The target is PhnG, a protein of the phosphonate C-P lyase system from Desulfosporosinus sp.

Target sequence: MIRKRRTMILIKGSSDVPAKLAQKIQDSYEVKTIEESNNGLVMIKVREKAKQSLFYLGEVLITECKVMINGFLGIGMVQGHQPELAYNLAVIDAAYNASLA

Starting nanobody, numbered sequentially along the chain: QVQLVESGGALVQPGGSLRLSCAASGFTSRIELMRWYRQAPGKEREWVAGMFVKTGSTSYEDSVKGRFTISRDDARNTVYLQMNSLKPEDTAVYYCNVKSGRSYWGQGTQVTVSS

Every structure and outcome described here comes from computation, and none rests on a binding measurement.

## Variant 1: Phe52Leu

The starting nanobody is the first working design. It has no reliably modelled position on the target, so the contacts of its residues are unknown. Phe52Leu, in CDR2, trades an aromatic ring for a smaller, branched side chain.

The change is predicted to destabilize the complex. The placement stays uncertain, but since both residues are hydrophobic, the ring's size or flatness may matter.

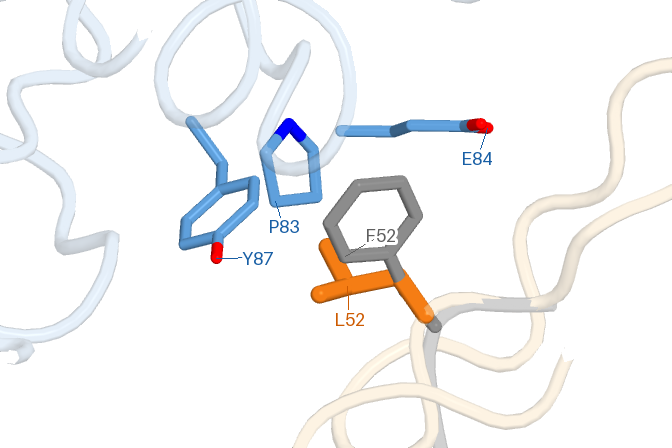
Overlay of Phe52Leu near target Pro83, Glu84 and Tyr87, with the old side chain gray, the new one orange and target residues blue, as in all the close-ups. In every panel, a dashed line is a polar contact in that particular model; only those that persist from model to model count as bonds in the text.

## Variant 2: Leu33Lys

Leu33Lys puts a flexible, positively charged side chain in CDR1, replacing a leucine with no known partner.

The prediction is a less stable complex, again without a dependable pose. Lysine would be costly to bury if this position faces a nonpolar surface.

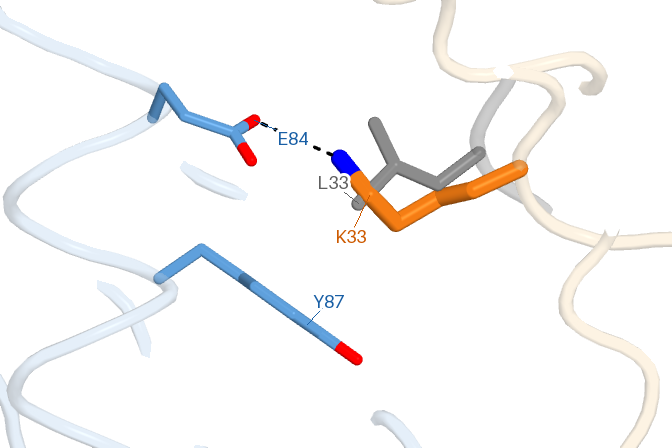
Leu33Lys beside target Glu84 and Tyr87.

## Variant 3: Glu32Ile + Gly101Gln

Glu32Ile removes a negative charge from CDR1, while Gly101Gln adds a polar side chain to CDR3. Neither original residue has established contacts.

Together they are predicted to destabilize the complex. No clear binding arrangement emerges, and the loss cannot be assigned to either change.

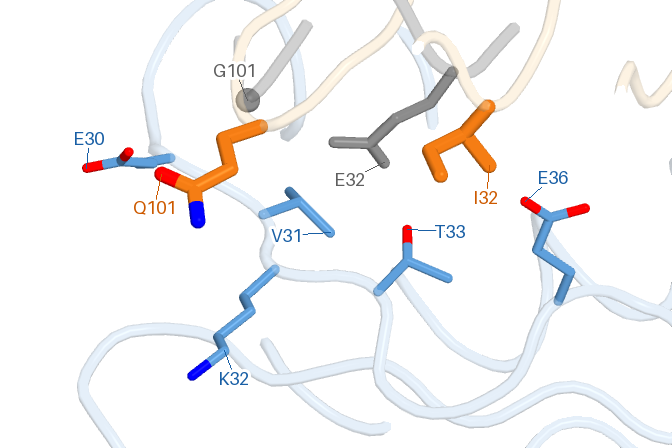
Glu32Ile + Gly101Gln with target Glu30, Val31, Lys32, Thr33 and Glu36.

## Variant 4: Arg30Glu + Phe52Leu

Arg30Glu reverses a charge in CDR1 and is paired with Phe52Leu. What the original arginine and phenylalanine touch is unresolved.

Predicted stability falls, and the pose remains doubtful. Phe52Leu is unfavorable alone, so it could account for the result without any harm from the glutamate.

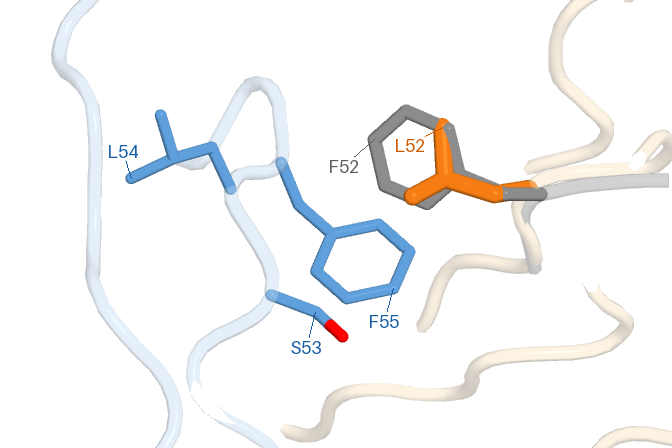
Overlay of Phe52Leu near target Ser53, Leu54 and Phe55.

## Variant 5: Phe52Tyr + Ser59Arg

Both changes fall in CDR2, at positions with no defined partners. Phe52Tyr adds a hydroxyl to the ring, and Ser59Arg replaces a small side chain with a long, charged one.

This pair is predicted to destabilize the complex. With no trustworthy pose and two changes at once, it cannot show whether tyrosine alone would be tolerated.

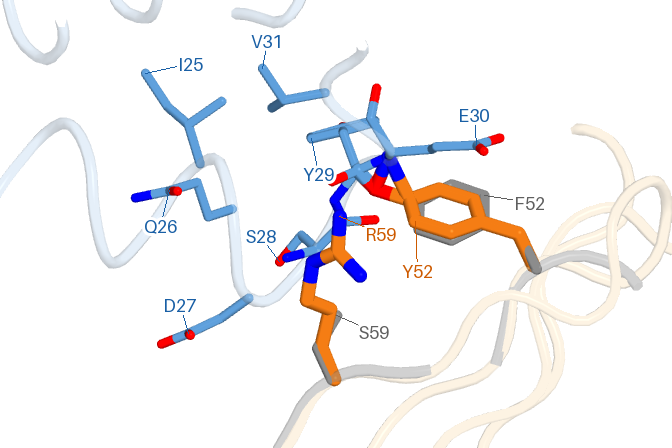
Overlay of Phe52Tyr + Ser59Arg beside target residues Ile25 through Val31.

## Variant 6: Arg30Pro + Lys54Arg

Arg30Pro constrains the CDR1 backbone, and Lys54Arg keeps a positive charge in CDR2 while spreading it over a guanidinium group. Neither old residue has a known contact.

Predicted stability is essentially unchanged, so the starting nanobody remains the working design. This variant does yield a readable pose: binder Arg54 rests against target Glu36 and forms a salt bridge with it, while binder Pro30 makes no consistent contact. A plausible charge pair does not guarantee an overall gain.

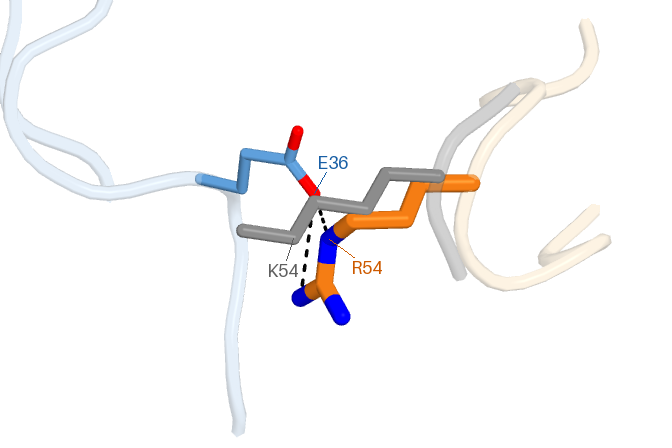
Lys54Arg beside target Glu36.

## Variant 7: Arg30Lys + Ser59His

Arg30Lys preserves the charge in CDR1, and Ser59His introduces a ring into CDR2. The working design offers no reliable contacts for either position.

The complex is predicted to be destabilized, and its geometry is uncertain. Both variants that enlarge binder Ser59 fare poorly, which could mean space is tight there, although each carries a second change.

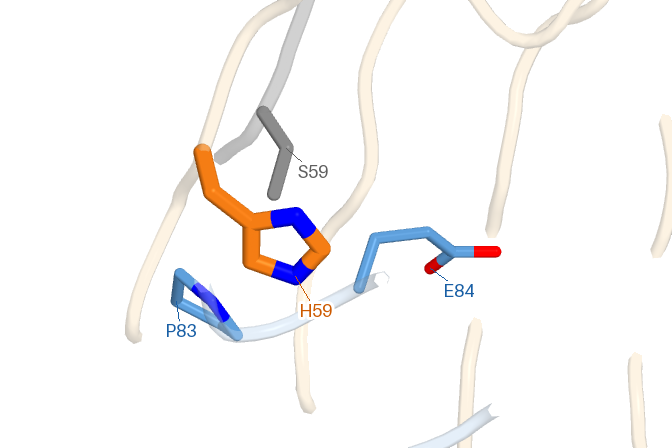
Ser59His near target Pro83 and Glu84.

## Variant 8: Phe52Leu + Ser103Arg

Phe52Leu now accompanies Ser103Arg, which adds bulk and positive charge to CDR3. The partners of both original residues are undetermined.

The combination is predicted to destabilize the complex and gives no convincing pose. The arginine does not make up for the leucine, but its own effect is unknown.

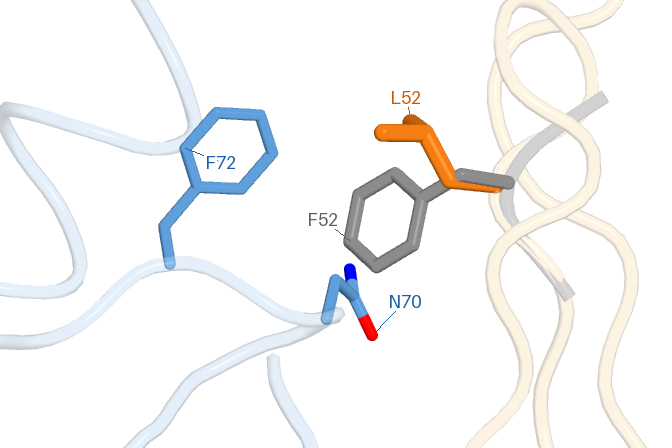
Overlay of Phe52Leu near target Asn70 and Phe72.

## Variant 9: Leu33Pro

Leu33Pro replaces the CDR1 leucine, whose contacts are still unknown, with a compact ring that removes a backbone hydrogen-bond donor.

A less stable complex is predicted, with no settled placement. Proline is nonpolar, so avoiding charge seems insufficient here. It may lack leucine's reach or strain the backbone.

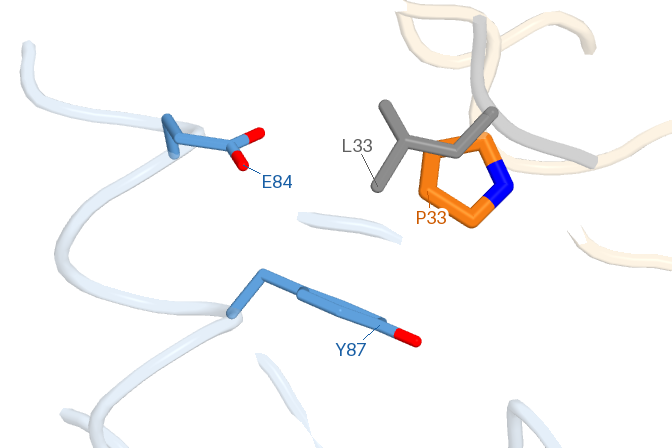
Leu33Pro beside target Glu84 and Tyr87.

## Variant 10: Leu33Ser

Leu33Ser gives the same unplaced leucine a small, polar replacement.

It too is predicted to destabilize the complex, and no pose can be relied on. Lysine, proline and serine differ widely, so the simplest inference is that all three lose hydrophobic bulk of the shape that leucine supplies.

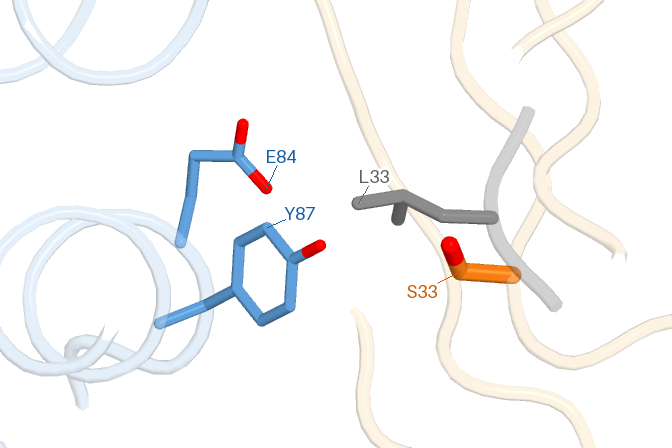
Leu33Ser beside target Glu84 and Tyr87.

## Variant 11: Thr55Ser + Gly101Arg

Thr55Ser removes a methyl group in CDR2 while keeping the hydroxyl, and Gly101Arg adds a long, positive side chain to CDR3. Neither old residue has an assigned partner.

The pair is predicted to stabilize the complex and becomes the working design, now with an interpretable pose. Binder Ser55 hydrogen-bonds to target Glu36 through both backbone and side chain. Binder Arg101 lies against target Glu30 and makes a backbone-to-backbone hydrogen bond with target Val31.

A backbone amide and a hydroxyl are well suited to holding a carboxylate, and anchoring two loops may help fix the nanobody's orientation. Neither change is tested alone, so the credit belongs to the pair.

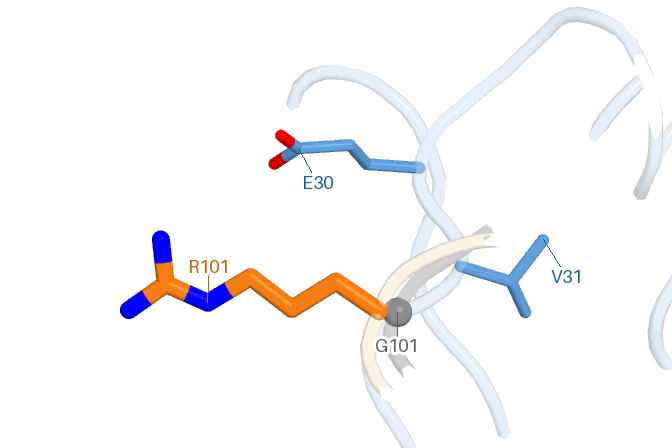
Gly101Arg beside target Glu30 and Val31.

## Variant 12: Lys54Asn

Lys54Asn shortens and neutralizes a CDR2 residue that only grazes target Glu36.

Predicted stability is about the same, and the change is not kept. Asparagine makes similarly slight contact with that glutamate. Along with the neutral result for the variant carrying Lys54Arg, this suggests that the charge at this position matters little.

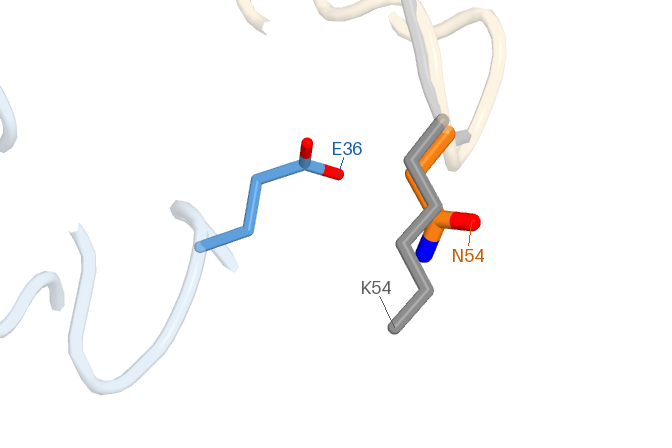
Lys54Asn beside target Glu36.

## Variant 13: Phe52Asn

Phe52Asn substitutes a small polar amide for the CDR2 ring, which in the working design nestles against target Glu36, Ser37, Pro83, Glu84 and Tyr87.

The change is predicted to destabilize the complex greatly, and the defined pose is lost. The ring spans two separate stretches of the target chain, and asparagine probably cannot fill that space. The earlier loss with leucine likewise points to a need for a broad, flat side chain.

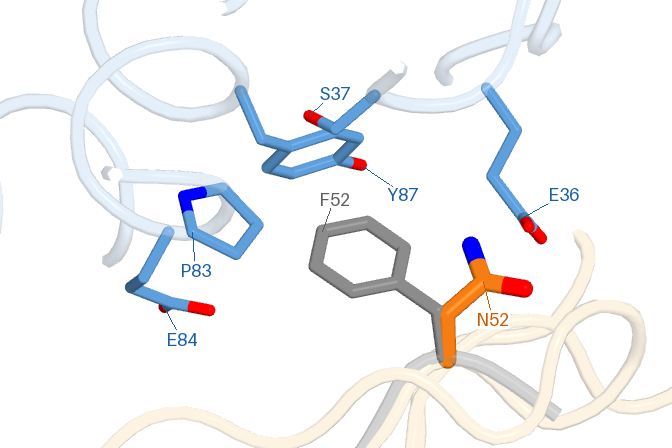
Overlay of Phe52Asn with target Glu36, Ser37, Pro83, Glu84 and Tyr87.

## Variant 14: Ser57Thr

Ser57Thr adds a methyl group to a CDR2 serine that just brushes target His81 and Pro83.

This is predicted to stabilize the complex, and it joins the working design. Binder Thr57 now sits against target Pro83, whose nonpolar ring is a natural partner for the methyl and probably explains some of the gain.

Other contacts shift too. Binder Lys54 gains a backbone hydrogen bond to target Glu36, and binder Lys99 meets target Tyr87, while binder Phe52 loses its packing against target Glu84.

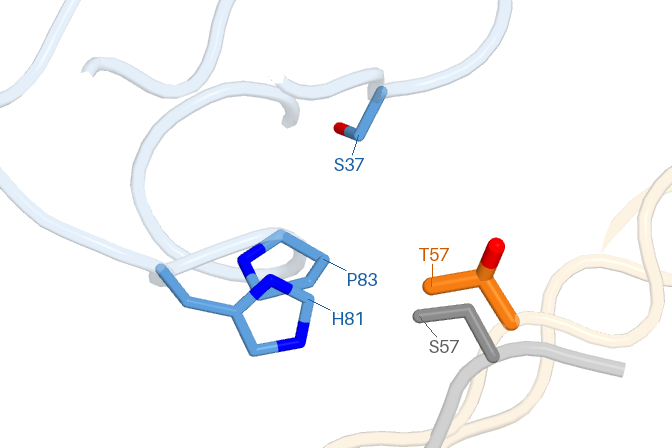
Ser57Thr with target Ser37, His81 and Pro83.

## Variant 15: Arg30Pro

Arg30Pro returns on its own, replacing a CDR1 arginine that has no lasting contact with the target.

The complex is predicted to be neither stabilized nor destabilized, so the arginine stays. Proline also makes no consistent contact, and the position probably tolerates the change because it lies outside the interface.

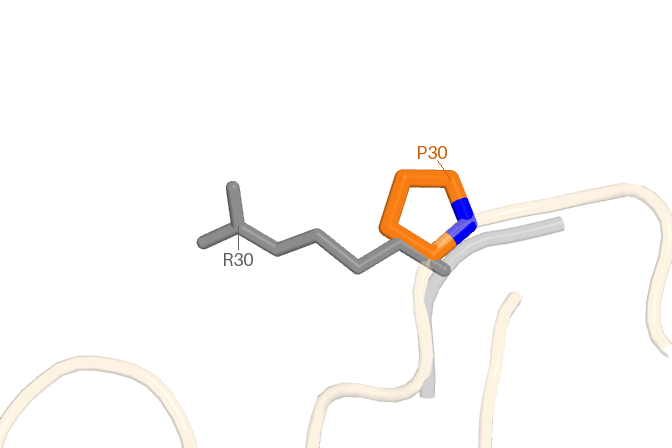
Arg30Pro, with no target residue near enough to be drawn.

## Variant 16: Lys99Gln + Ser100Ala

In CDR3, Lys99Gln neutralizes a lysine that hydrogen-bonds to the backbone of target Val31 and leans on target Val31 and Tyr87. Ser100Ala removes the hydroxyl from a serine in marginal contact with target Val31.

The prediction is a more stable complex, and both changes enter the working design. Binder Gln99 packs against target Gln26 in place of the lysine's partners, while Ala100 still only skims target Val31. Binder Glu32 gains packing against target Thr33 and a hydrogen bond to its backbone. Meanwhile, binder Arg35 stops packing against target Glu84, and binder Arg102 leaves target Ser28 and Tyr29.

The benefit may come from a resettling of the loops that favors CDR1, but the contacts do not reveal which change drives it.

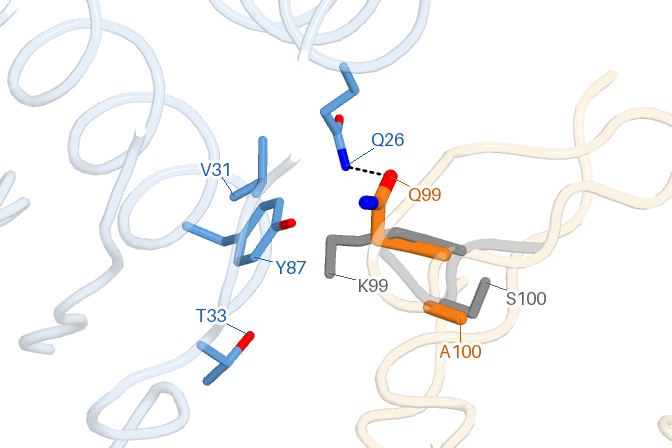
Lys99Gln + Ser100Ala with target Gln26, Val31, Thr33 and Tyr87.

## Variant 17: Glu32Tyr + Gln99Phe

Glu32Tyr + Gln99Phe puts aromatic rings at two polar positions. Binder Glu32 rests on target Thr33 and hydrogen-bonds to its side chain and backbone, while binder Gln99 lies against target Gln26.

A large destabilization of the complex is predicted, and the nanobody no longer has a reliable placement. Tyrosine is unlikely to reproduce the carboxylate's hydrogen bonds, and either ring could crowd the interface. Their effects cannot be separated.

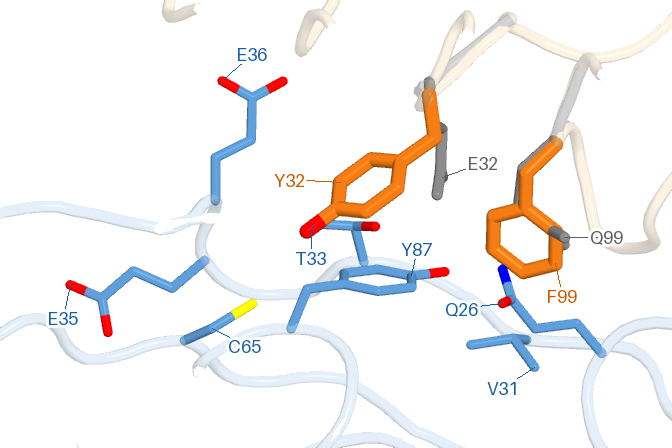
Overlay of Glu32Tyr + Gln99Phe with target residues including Gln26, Val31, Thr33 and Tyr87.

## Variant 18: Phe52Gly + Ser55Gly

Phe52Gly + Ser55Gly strips two side chains from CDR2. Binder Phe52 contacts target Glu36, Ser37, Pro83 and Tyr87, and binder Ser55 makes two hydrogen bonds to target Glu36.

The pair is predicted to destabilize the complex severely, leaving no dependable pose. Losing the ring may be enough, given the result for Phe52Asn. The missing hydroxyl and a more flexible loop could add to the cost.

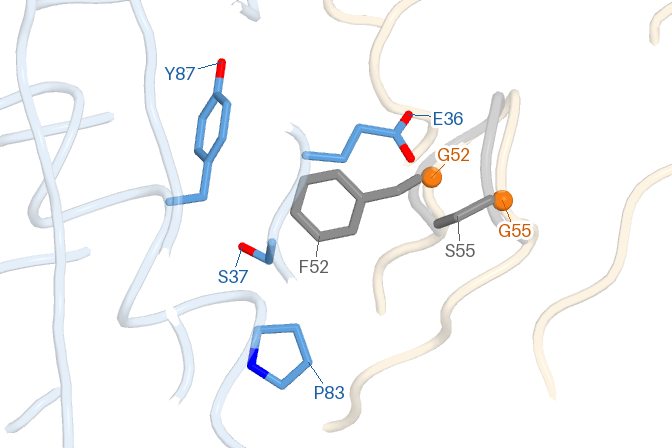
Overlay of Phe52Gly + Ser55Gly with target Glu36, Ser37, Pro83 and Tyr87.

## The resulting design and the target's preferences

The best design overall is variant 16, carrying Thr55Ser + Ser57Thr + Lys99Gln + Ser100Ala + Gly101Arg. Its complex is predicted to be far more stable than the starting one, although confidence in the modelled interface is only moderate.

Final nanobody sequence: QVQLVESGGALVQPGGSLRLSCAASGFTSRIELMRWYRQAPGKEREWVAGMFVKSGTTSYEDSVKGRFTISRDDARNTVYLQMNSLKPEDTAVYYCNVQARRSYWGQGTQVTVSS

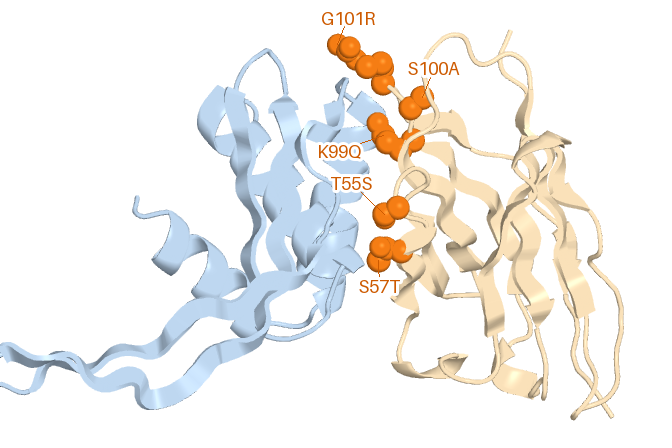
The whole final complex, with the target pale blue, the binder pale orange and side chains that differ from the start shown as orange spheres.

The predictions favor hydrophobic packing around target Pro83 and Tyr87. The best-supported requirement is phenylalanine at binder position 52, which touches both. Binder Leu33 adds packing against target Tyr87, and binder Thr57 against target Pro83.

Around this patch, they favor well-placed polar groups: a small hydroxyl at binder position 55 for target Glu36, and a carboxylate at binder position 32 for target Thr33. In CDR3, the favored design has Gln99 against target Gln26 and Arg101 paired with the backbone of target Val31, despite the nearby positive charge of target Lys32. These residues are tested only in pairs of changes, so their individual worth is less certain.

The model also draws on residues never varied alone or at all. Binder Arg35 forms a salt bridge with target Glu84 and hydrogen-bonds to target Gln23, Gln26 and Asn88. Binder Tyr37, Ser103 and Trp105 supply hydrogen bonds to target Gln23 or Asp27, and framework Glu44 pairs with target Lys20.

Binder positions 30 and 54 appear to offer little gain. The predictions argue against shrinking Phe52, replacing Leu33 with a polar residue or proline, and putting aromatic rings at binder positions 32 and 99 together. More tentatively, they favor keeping binder position 59 small where it meets target Pro83.